# Antibody Fv designs against a Catenovulum Hpt protein

The binder, an antibody Fv, covered a mostly helical surface of the Hpt protein from Catenovulum, where hydrophobic side chains lay among polar ones beside a short acidic loop. All structures and outcomes here were computed from predicted interfaces rather than measured.

Target sequence: MSDVPVYDPNVLTSLIGDDQQSIQEYKSEFLKQCVPSLREIAAAFNKNDKTAVKEAAHYLKTSAKAVGALRCANRLQAIEDSALAEQRAELKQHITQLQTDIRDLKKEFR

Starting binder: VH: DVQLQESGPGLVKPSQSLSLTCTVTGYEIGRGELGNWIRQFPGNKLEWMGYILIFGITKYNPSLKSRISITRDTSKNQFFLQLNSVTTEDTATYYCAIHGEKDRYWGQGTLVTVSA VL: DIVLTQSPTIMSVSPGEKVTLTCSASSSVSSSSLYWYQQKPGSSPKVWIYSASNLASGVPARFSGSGSGTSYSLTISSMEAEDAASYFCLQRSSGVRTFGGGTKLELK

The two are predicted to dock like this:
Amino acid sequence: MSDVPVYDPNVLTSLIGDDQQSIQEYKSEFLKQCVPSLREIAAAFNKNDKTAVKEAAHYLKTSAKAVGALRCANRLQAIEDSALAEQRAELKQHITQLQTDIRDLKKEFR
Amino acid sequence: DVQLQESGPGLVKPSQSLSLTCTVTGYEIGRGELGNWIRQFPGNKLEWMGYILIFGITKYNPSLKSRISITRDTSKNQFFLQLNSVTTEDTATYYCAIHGEKDRYWGQGTLVTVSA
Amino acid sequence: DIVLTQSPTIMSVSPGEKVTLTCSASSSVSSSSLYWYQQKPGSSPKVWIYSASNLASGVPARFSGSGSGTSYSLTISSMEAEDAASYFCLQRSSGVRTFGGGTKLELK
């Protein structure tokens, strides 16, 4: 079982320093992106389109890594892998858990 | 292995805009790196101009305020500088750089002269 | 904006001598936000020391960095010919990056 942290604040501070105004803007932009990305992943899953699932998950994963949303990034990697391996039961479970991981991230961002 | 190359006109007239391109090879941009522009004046003083990060969020040196724009096209693996309303004081060698905590990759620099 | 002052502007040092370059800040800078760059003529600057005291990859062990607050130093334990270059400090505490004016280190 992964003990990956929900959020690593050092990712952003290592890149841009202790610029709290910019850090908050970056956090806000990531959360805004989560909404359409989750919808796109779910829609692609419902169509059984493994390539579309993988691409939508990859897009959000890149942003998750950049903001230090490590658990979300790890989950999105599992979504990509499950989609490519055509493991629909595992894929569905990861998509469902991603919603919880995003909620947990919002708590960490406060 | 990673290379950055600045390109653009070497001579710009006062009051016009300076536009430069940074082309990156050996590294795929858009992975959470900072895309920076730095310039070095005659006399060797260095000035950080600004950066662009993921989501297209930018930070600029206040000394350049509304004159500067930094943009990125990840499909071309390029990022760009535009500096408006240039004067002879903008004559400098312009560098692009990709860095994180360790400031690892710089271009070779391109001299831009602003002259009538 | 935090102003970084480096003095002297030029320093001439004999081979084997200990060198100390200084960087003074107009207000406090976190050590994690303080960098040193080396630049040789005709080349772009290279990060030399990051986060005040960490050597960049390939930097010889004779180099070290120290300091906190408003006072930072780069030290060379024994000057070598290849160390002749310009050295700049940089800070990023406010998110706005500023460079010091540099010190040109010459071999006597």
């Amino acid at each position: 079982m992964s003990d990956v942290p929900v959020y690593d604040p050092n990712v952003l501070t290592s890149l841009i320093g202790d610029d709290q105004q910019s850090i908050q803007e970056y956090k806000s932009e990531f959360l805004k992106q989560c909404v359409p990305s989750l919808r796109e992943i779910a829609a692609a899953f419902n169509k059984n389109d493994k390539t579309a699932v993988k691409e939508a998950a990859h897009y959000l994963k890149t942003s998750a890594k950049a903001v230090g949303a490590l658990r979300c990034a790890n989950r999105l990697q599992a979504i990509e892998d499950s989609a490519l391996a055509e493991q629909r039961a595992e894929l569905k479970q990861h998509i469902t858990q991603l919603q919880t991981d995003i909620r947990d991230l919002k708590k960490e961002f406060r | 292995d990673v290379q950055l190359q600045e390109s653009g006109p070497g001579l710009v007239k006062p009051s016009q805009s300076l536009s430069l391109t940074c082309t990156v090879t050996g590294y795929e941009i858009g992975r959470g790196e900072l895309g920076n522009w730095i310039r070095q004046f005659p006399g060797n003083k260095l000035e950080w101009m600004g950066y662009i990060l993921i989501f297209g969020i930018t930070k600029y040196n206040p000394s350049l305020k509304s004159r500067i724009s930094i943009t990125r096209d990840t499909s071309k693996n390029q990022f760009f500088l535009q500096l408006n309303s240039v004067t002879t004081e903008d004559t400098a060698t312009y560098y692009c750089a990709i860095h994180g905590e360790k400031d690892r990759y710089w271009g070779q620099g391109t001299l831009v002269t602003v002259s009538a | 904006d935090i102003v970084l002052t480096q003095s002297p502007t030029i320093m001439s040092v004999s081979p084997g001598e200990k060198v100390t370059l200084t960087c003074s800040a107009s207000s406090s800078v976190s050590s994690s936000s303080l960098y040193w760059y080396q630049q040789k003529p005709g080349s772009s600057p290279k990060v030399w020391i990051y986060s005040a005291s960490n050597l960049a990859s390939g930097v010889p062990a004779r180099f070290s960095g120290s300091g906190s607050g408003t006072s930072y130093s780069l030290t060379i334990s024994s000057m070598e010919a290849e160390d002749a270059a310009s050295y700049f400090c940089l800070q990023r505490s406010s998110g706005v990056r500023t460079f010091g004016g540099g010190t040109k280190l010459e071999l006597k």

Numbering is sequential along each chain and follows no antibody scheme. Each design was built on, and compared with, the current lead, initially the starting binder.

## Design 1

Heavy-chain L34W/F55E/G100N touched all three heavy-chain CDRs. L34 (CDR-H1) had rested on target I16, F55 (CDR-H2) had nestled among target Y26, E29, F30 and S63, and G100 (CDR-H3) had grazed target L15.

Compared with the current lead, these changes were predicted to reduce affinity greatly. No reliable pose emerged. A carboxylate near target E29 was plausibly unfavorable, but the other changes could also have contributed.

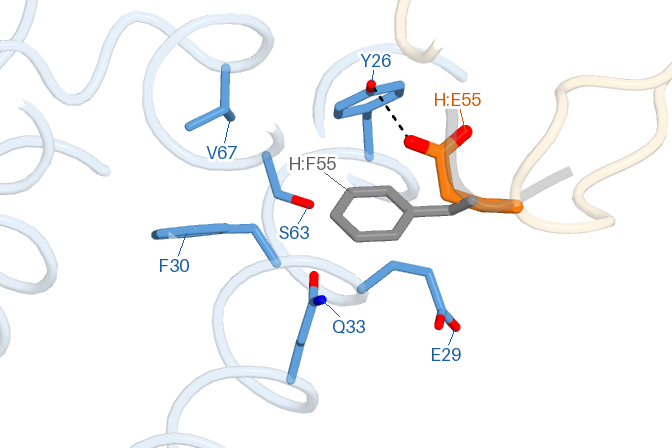
Heavy-chain F55E near target Y26, E29 and F30, with the old side chain gray, the new one orange and target residues blue. These views use one predicted model apiece and draw its polar contacts as dashes; the description keeps to bonds found in a majority of the models.

## Design 2

Heavy-chain L34M/K59Q came with light-chain R92G. Heavy-chain L34 had contacted target I16, and K59 (CDR-H2) had formed a salt bridge with target D19. Light-chain R92 (CDR-L3) had hydrogen-bonded to the target backbone at T13, S14 and L15.

In this binder, the changes sharply reduced predicted binding. The complex could not be modelled confidently, though removing both basic side chains may have cost it polar anchors.

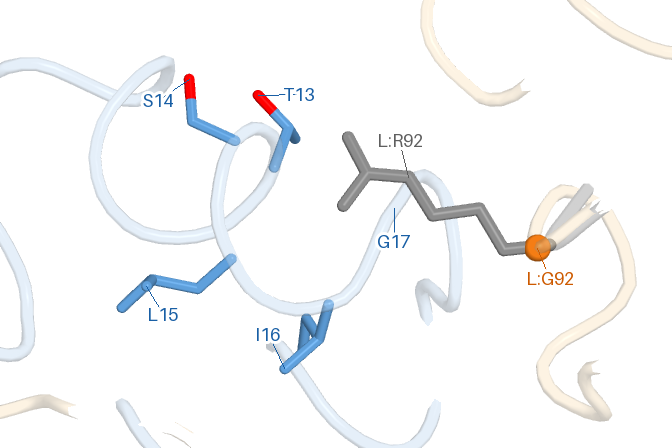
Light-chain R92G, laid onto the earlier design's pose, beside target T13, S14 and L15.

## Design 3

Heavy-chain F55L and light-chain R92Q replaced the ring lying against target Y26 and F30 and the arginine bonding to target T13 through L15.

The predicted result was a large setback. Heavy-chain L55 touched only target E29 and Q33, and light-chain Q92 kept just the backbone bond to target S14. Lost aromatic packing and hydrogen bonding probably outweighed a new bond from heavy-chain K59 to target S22.

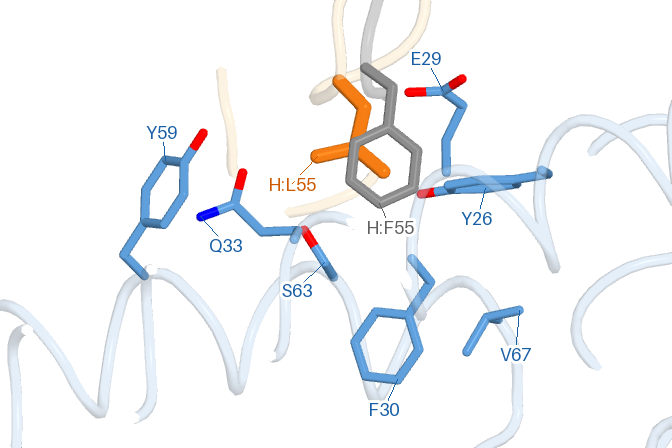
Heavy-chain F55L among target Y26, E29, F30 and Q33.

## Design 4

Heavy-chain L34Q/L53F accompanied light-chain S33R. Heavy-chain L34 had touched target I16, and L53 (CDR-H2) target Y26. Light-chain S33 (CDR-L1) had made no consistent contact.

As modelled, these changes probably left the binder holding the target more tightly, and it became the current lead. Heavy-chain F53 spanned target L15, I16 and Y26, heavy-chain Q34 hydrogen-bonded to the backbone of target L15, and light-chain R33 met target S14. The pose shifted, costing heavy-chain K59 its salt bridge and light-chain R92 its bonds to target T13 and L15. The ring may have filled the hydrophobic patch better, although its contribution was not isolated.

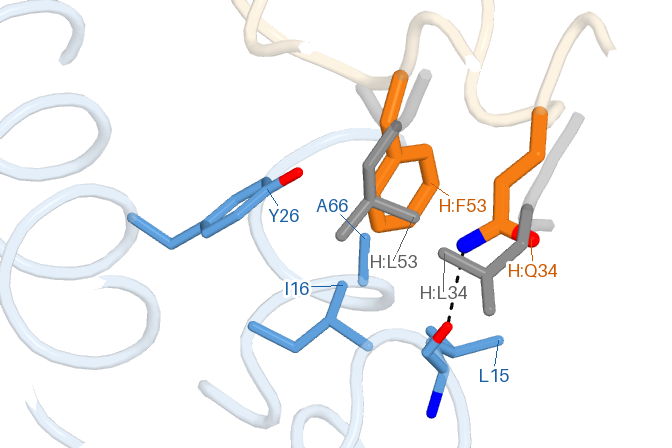
Heavy-chain L34Q/L53F with target L15, I16, Y26 and A66.

## Design 5

Heavy-chain F53L/I54T was paired with light-chain G95D. Heavy-chain F53 had covered target L15, I16 and Y26, and its neighbor I54 had touched target Y26 and A66. Light-chain G95 (CDR-L3) had brushed target I16 and G17.

The prediction was a binder likely far looser than the current lead, with no dependable pose. Smaller CDR-H2 side chains may have underfilled the patch, and the acidic target loop may have repelled the aspartate.

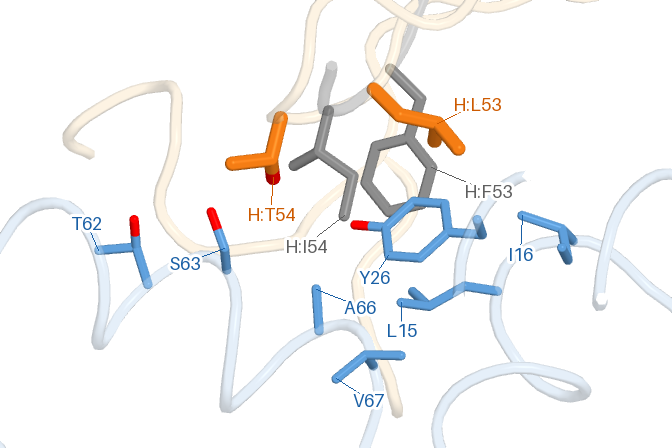
Heavy-chain F53L/I54T near target L15, I16, Y26 and A66.

## Design 6

Heavy-chain F53I/F55H replaced both CDR-H2 phenylalanines, which had shared target Y26 while reaching target L15 and F30, respectively.

The modelled interaction lost much of its strength against the current lead. Its geometry was too uncertain to assign contacts. Branched isoleucine and polar histidine were plausibly poor substitutes for flat, nonpolar rings.

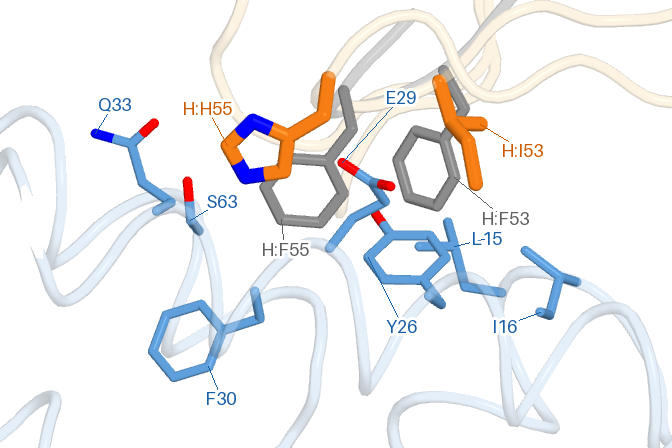
Heavy-chain F53I/F55H beside target L15, I16, Y26 and F30.

## Design 7

Heavy-chain F53W came with light-chain R33K/S93G. Heavy-chain F53 had lain across target L15, I16 and Y26. Light-chain R33 had leaned on target S14, and S93 (CDR-L3) had skimmed target G17.

These changes were predicted to reduce affinity relative to the current lead. Heavy-chain W53 additionally reached target L12 and A66, and light-chain K33 bonded to the backbone of target S14. However, light-chain G93 made no stable contact, and heavy-chain Q34 lost its bond to target L15. The bulkier indole perhaps disturbed its neighbors.

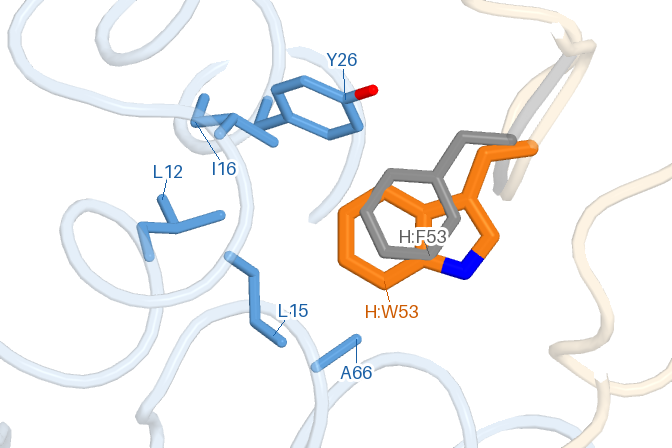
Heavy-chain F53W among target L12, L15, I16, Y26 and A66.

## Design 8

Heavy-chain Q34L removed the amide bonded to the backbone of target L15, while light-chain S30R replaced a CDR-L1 serine with no regular target partner.

In this binder, the pair boosted predicted binding, and both changes were carried forward. Light-chain R30 formed a salt bridge with target D18, and heavy-chain L34 rested against target L15. Elsewhere, heavy-chain Y51 met target I16, heavy-chain K59 regained target D19, and light-chain R33 hydrogen-bonded to target T13. Better charge pairing with the acidic loop was a likely contributor.

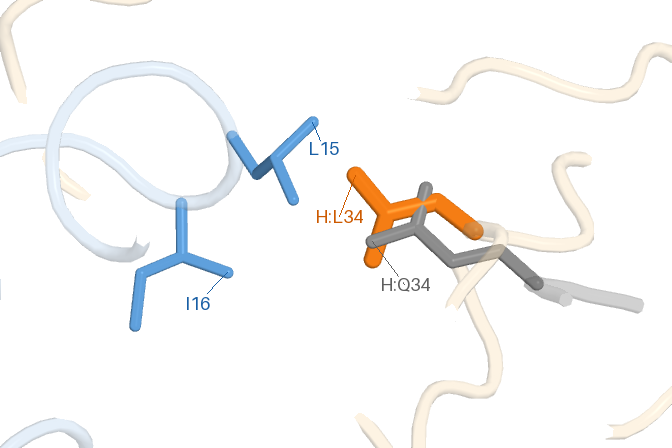
Heavy-chain Q34L next to target L15 and I16.

## Design 9

Heavy-chain I54L/I57M exchanged two CDR-H2 isoleucines. The first had touched target Y26 and A66, the second target E25 and Y26.

The computed effect was roughly neutral, and the current lead stayed. Both replacements kept the same partners, suggesting that these positions tolerated other nonpolar side chains of similar size.

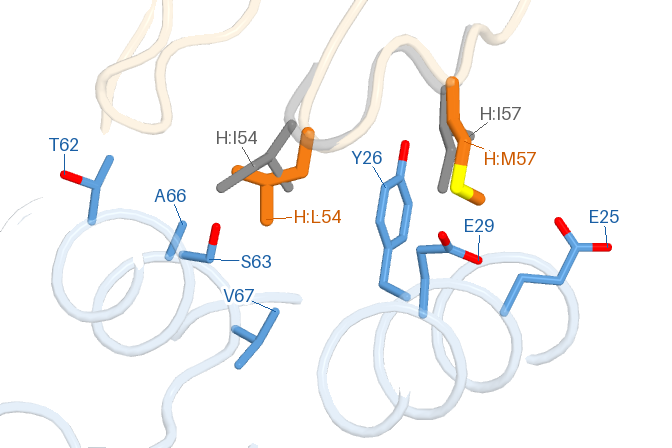
Heavy-chain I54L/I57M with target E25, Y26 and A66.

## Design 10

Heavy-chain F55L was combined with light-chain G95P. The phenylalanine had contacted target Y26, E29, F30 and S63, while the glycine had only just reached target I16 and D19.

By prediction, the pair probably left the binder holding on far less tightly. Heavy-chain L55 traded target Y26 and F30 for Q33 and Y59, and light-chain P95 pressed against target D19. Heavy-chain L34 and Y51 lost their packing on target L15 and I16. New polar contacts with target E25 and Y26 apparently could not compensate.

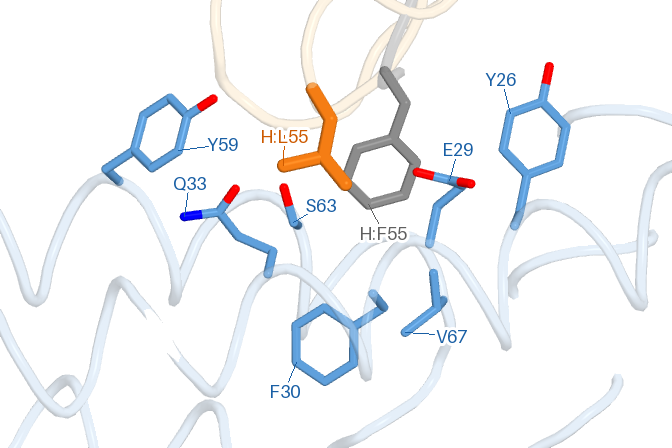
Heavy-chain F55L near target Y26, F30, Q33 and Y59.

## Design 11

Heavy-chain R31F and light-chain S93F introduced two aromatic rings. The arginine, in CDR-H1, had lightly touched target T62, and the serine had shared a backbone-to-backbone hydrogen bond with target D18.

This binder was computed as likely much looser than the current lead, and it could not be placed with confidence. The earlier contacts did not clearly explain so large a drop, though bulky rings may have suited these polar surroundings poorly.

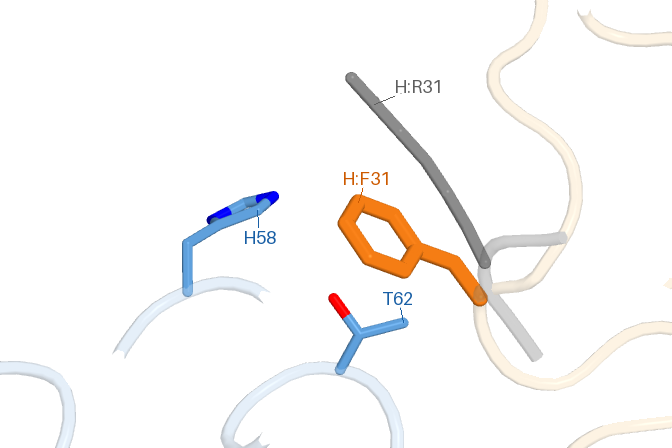
Heavy-chain R31F beside target H58 and T62.

## Design 12

Heavy-chain F55L/E101N changed the ring adjoining target Y26 and F30, along with a CDR-H3 glutamate in marginal contact with target L15.

The predicted interaction lost strength against the current lead. Heavy-chain L55 touched target E29, Q33 and Y59, while heavy-chain N101 had no steady partner. Heavy-chain K59 switched from target D19 to E25, and heavy-chain Y51 left target I16 to bond with Y26. Every design with this leucine lost the position's contacts with target Y26 and F30, suggesting that the ring mattered.

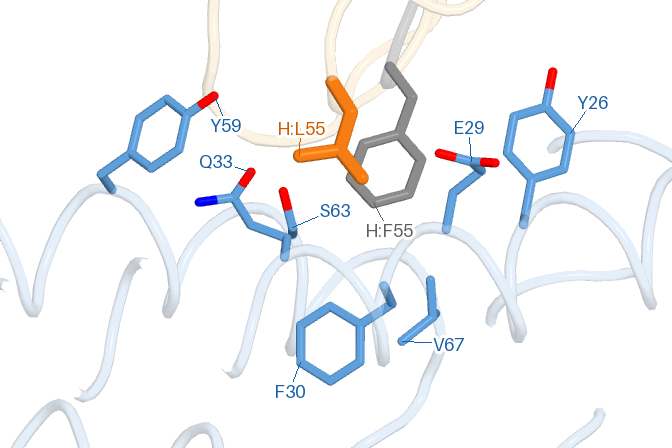
Heavy-chain F55L with target Y26, E29, F30 and Y59.

## Design 13

Heavy-chain F53H accompanied light-chain R97P. In the current lead, the phenylalanine had covered target L12, L15, I16 and Y26, and the CDR-L3 arginine had hydrogen-bonded to the backbone of target L15.

The changes were predicted to reduce affinity severely. Heavy-chain H53 retained only target Y26, light-chain P97 made no lasting contact, and heavy-chain Y51 and I54 lost packing. Although light-chain R92 picked up a backbone bond to target L15, the reduced hydrophobic coverage was probably costly.

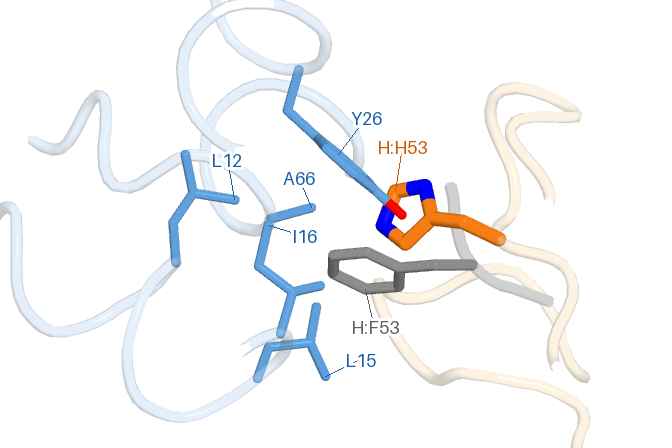
Heavy-chain F53H among target L12, L15, I16 and Y26.

## Design 14

Heavy-chain I57M came with light-chain R33S. The isoleucine had touched target E25 and Y26, and the arginine had hydrogen-bonded to target T13 while lying against T13 and S14.

In this binder, the pair did not appreciably alter predicted binding, and neither change was kept. Heavy-chain M57 added target E29, whereas light-chain S33 had no stable contact. Either the arginine contributed little or the methionine offset its loss.

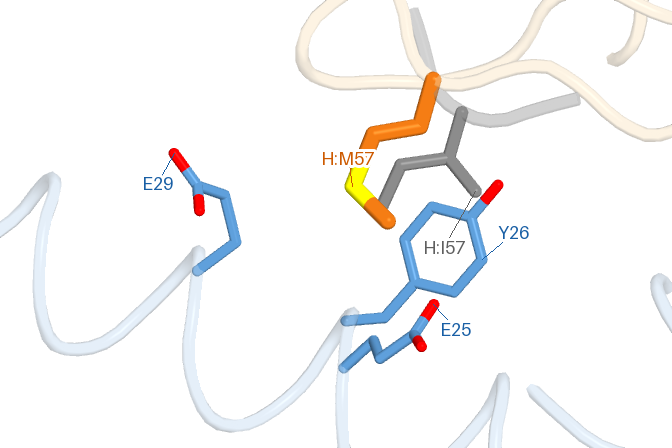
Heavy-chain I57M beside target E25, Y26 and E29.

## Design 15

Heavy-chain G32H/L34Q altered CDR-H1. The glycine had faintly contacted target L15, T62 and A66, and the leucine had rested on target L15.

The predicted result was an improvement, and this design became the current lead. Heavy-chain H32 lay against target T62, and heavy-chain Q34 bonded to the backbone of target L15. Heavy-chain R31 now packed against target Y59 and T62 and bonded to the backbone of Y59. This broader CDR-H1 contact plausibly outweighed the lost salt bridge between heavy-chain K59 and target D19.

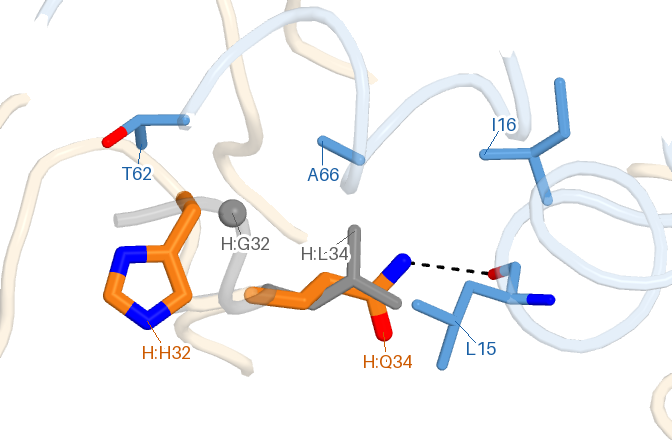
Heavy-chain G32H/L34Q near target L15, I16, T62 and A66.

## The final design

Design 15 was the best overall, with a confidently modelled interface and far better predicted binding than the start. It carried heavy-chain G32H/L34Q/L53F and light-chain S30R/S33R.

Final sequence: VH: DVQLQESGPGLVKPSQSLSLTCTVTGYEIGRHEQGNWIRQFPGNKLEWMGYIFIFGITKYNPSLKSRISITRDTSKNQFFLQLNSVTTEDTATYYCAIHGEKDRYWGQGTLVTVSA VL: DIVLTQSPTIMSVSPGEKVTLTCSASSSVRSSRLYWYQQKPGSSPKVWIYSASNLASGVPARFSGSGSGTSYSLTISSMEAEDAASYFCLQRSSGVRTFGGGTKLELK

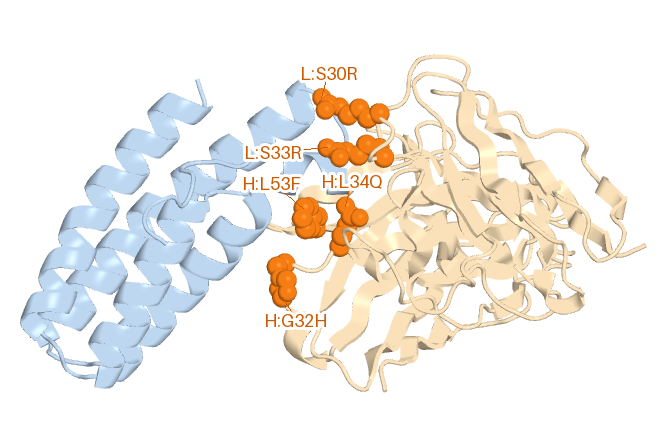
The whole final complex, with the target pale blue, the binder pale orange and side chains that differ from the start as orange spheres.

## What this target wants from a binder

The predictions favored a hydrophobic CDR-H2 around target Y26, with heavy-chain F53 reaching target L15 and I16 and heavy-chain F55 reaching target F30. Heavy-chain positions 54 and 57 accepted medium-sized nonpolar side chains.

Around that core, they favored hydrogen-bond donors and positive charge: light-chain R92 and R97 at the backbone of target S14 and L15, light-chain R30 opposite target D18, and heavy-chain R31 and H32 near target T62. Glutamine and leucine at heavy-chain 34 each appeared in improved designs, and light-chain R33 seemed dispensable alongside heavy-chain M57.

The predictions disfavored designs that replaced either CDR-H2 phenylalanine, removed light-chain R92 or R97, substituted light-chain G95, or put phenylalanine at both heavy-chain 31 and light-chain 93. Because changes always came in groups, each single-position preference remained an inference.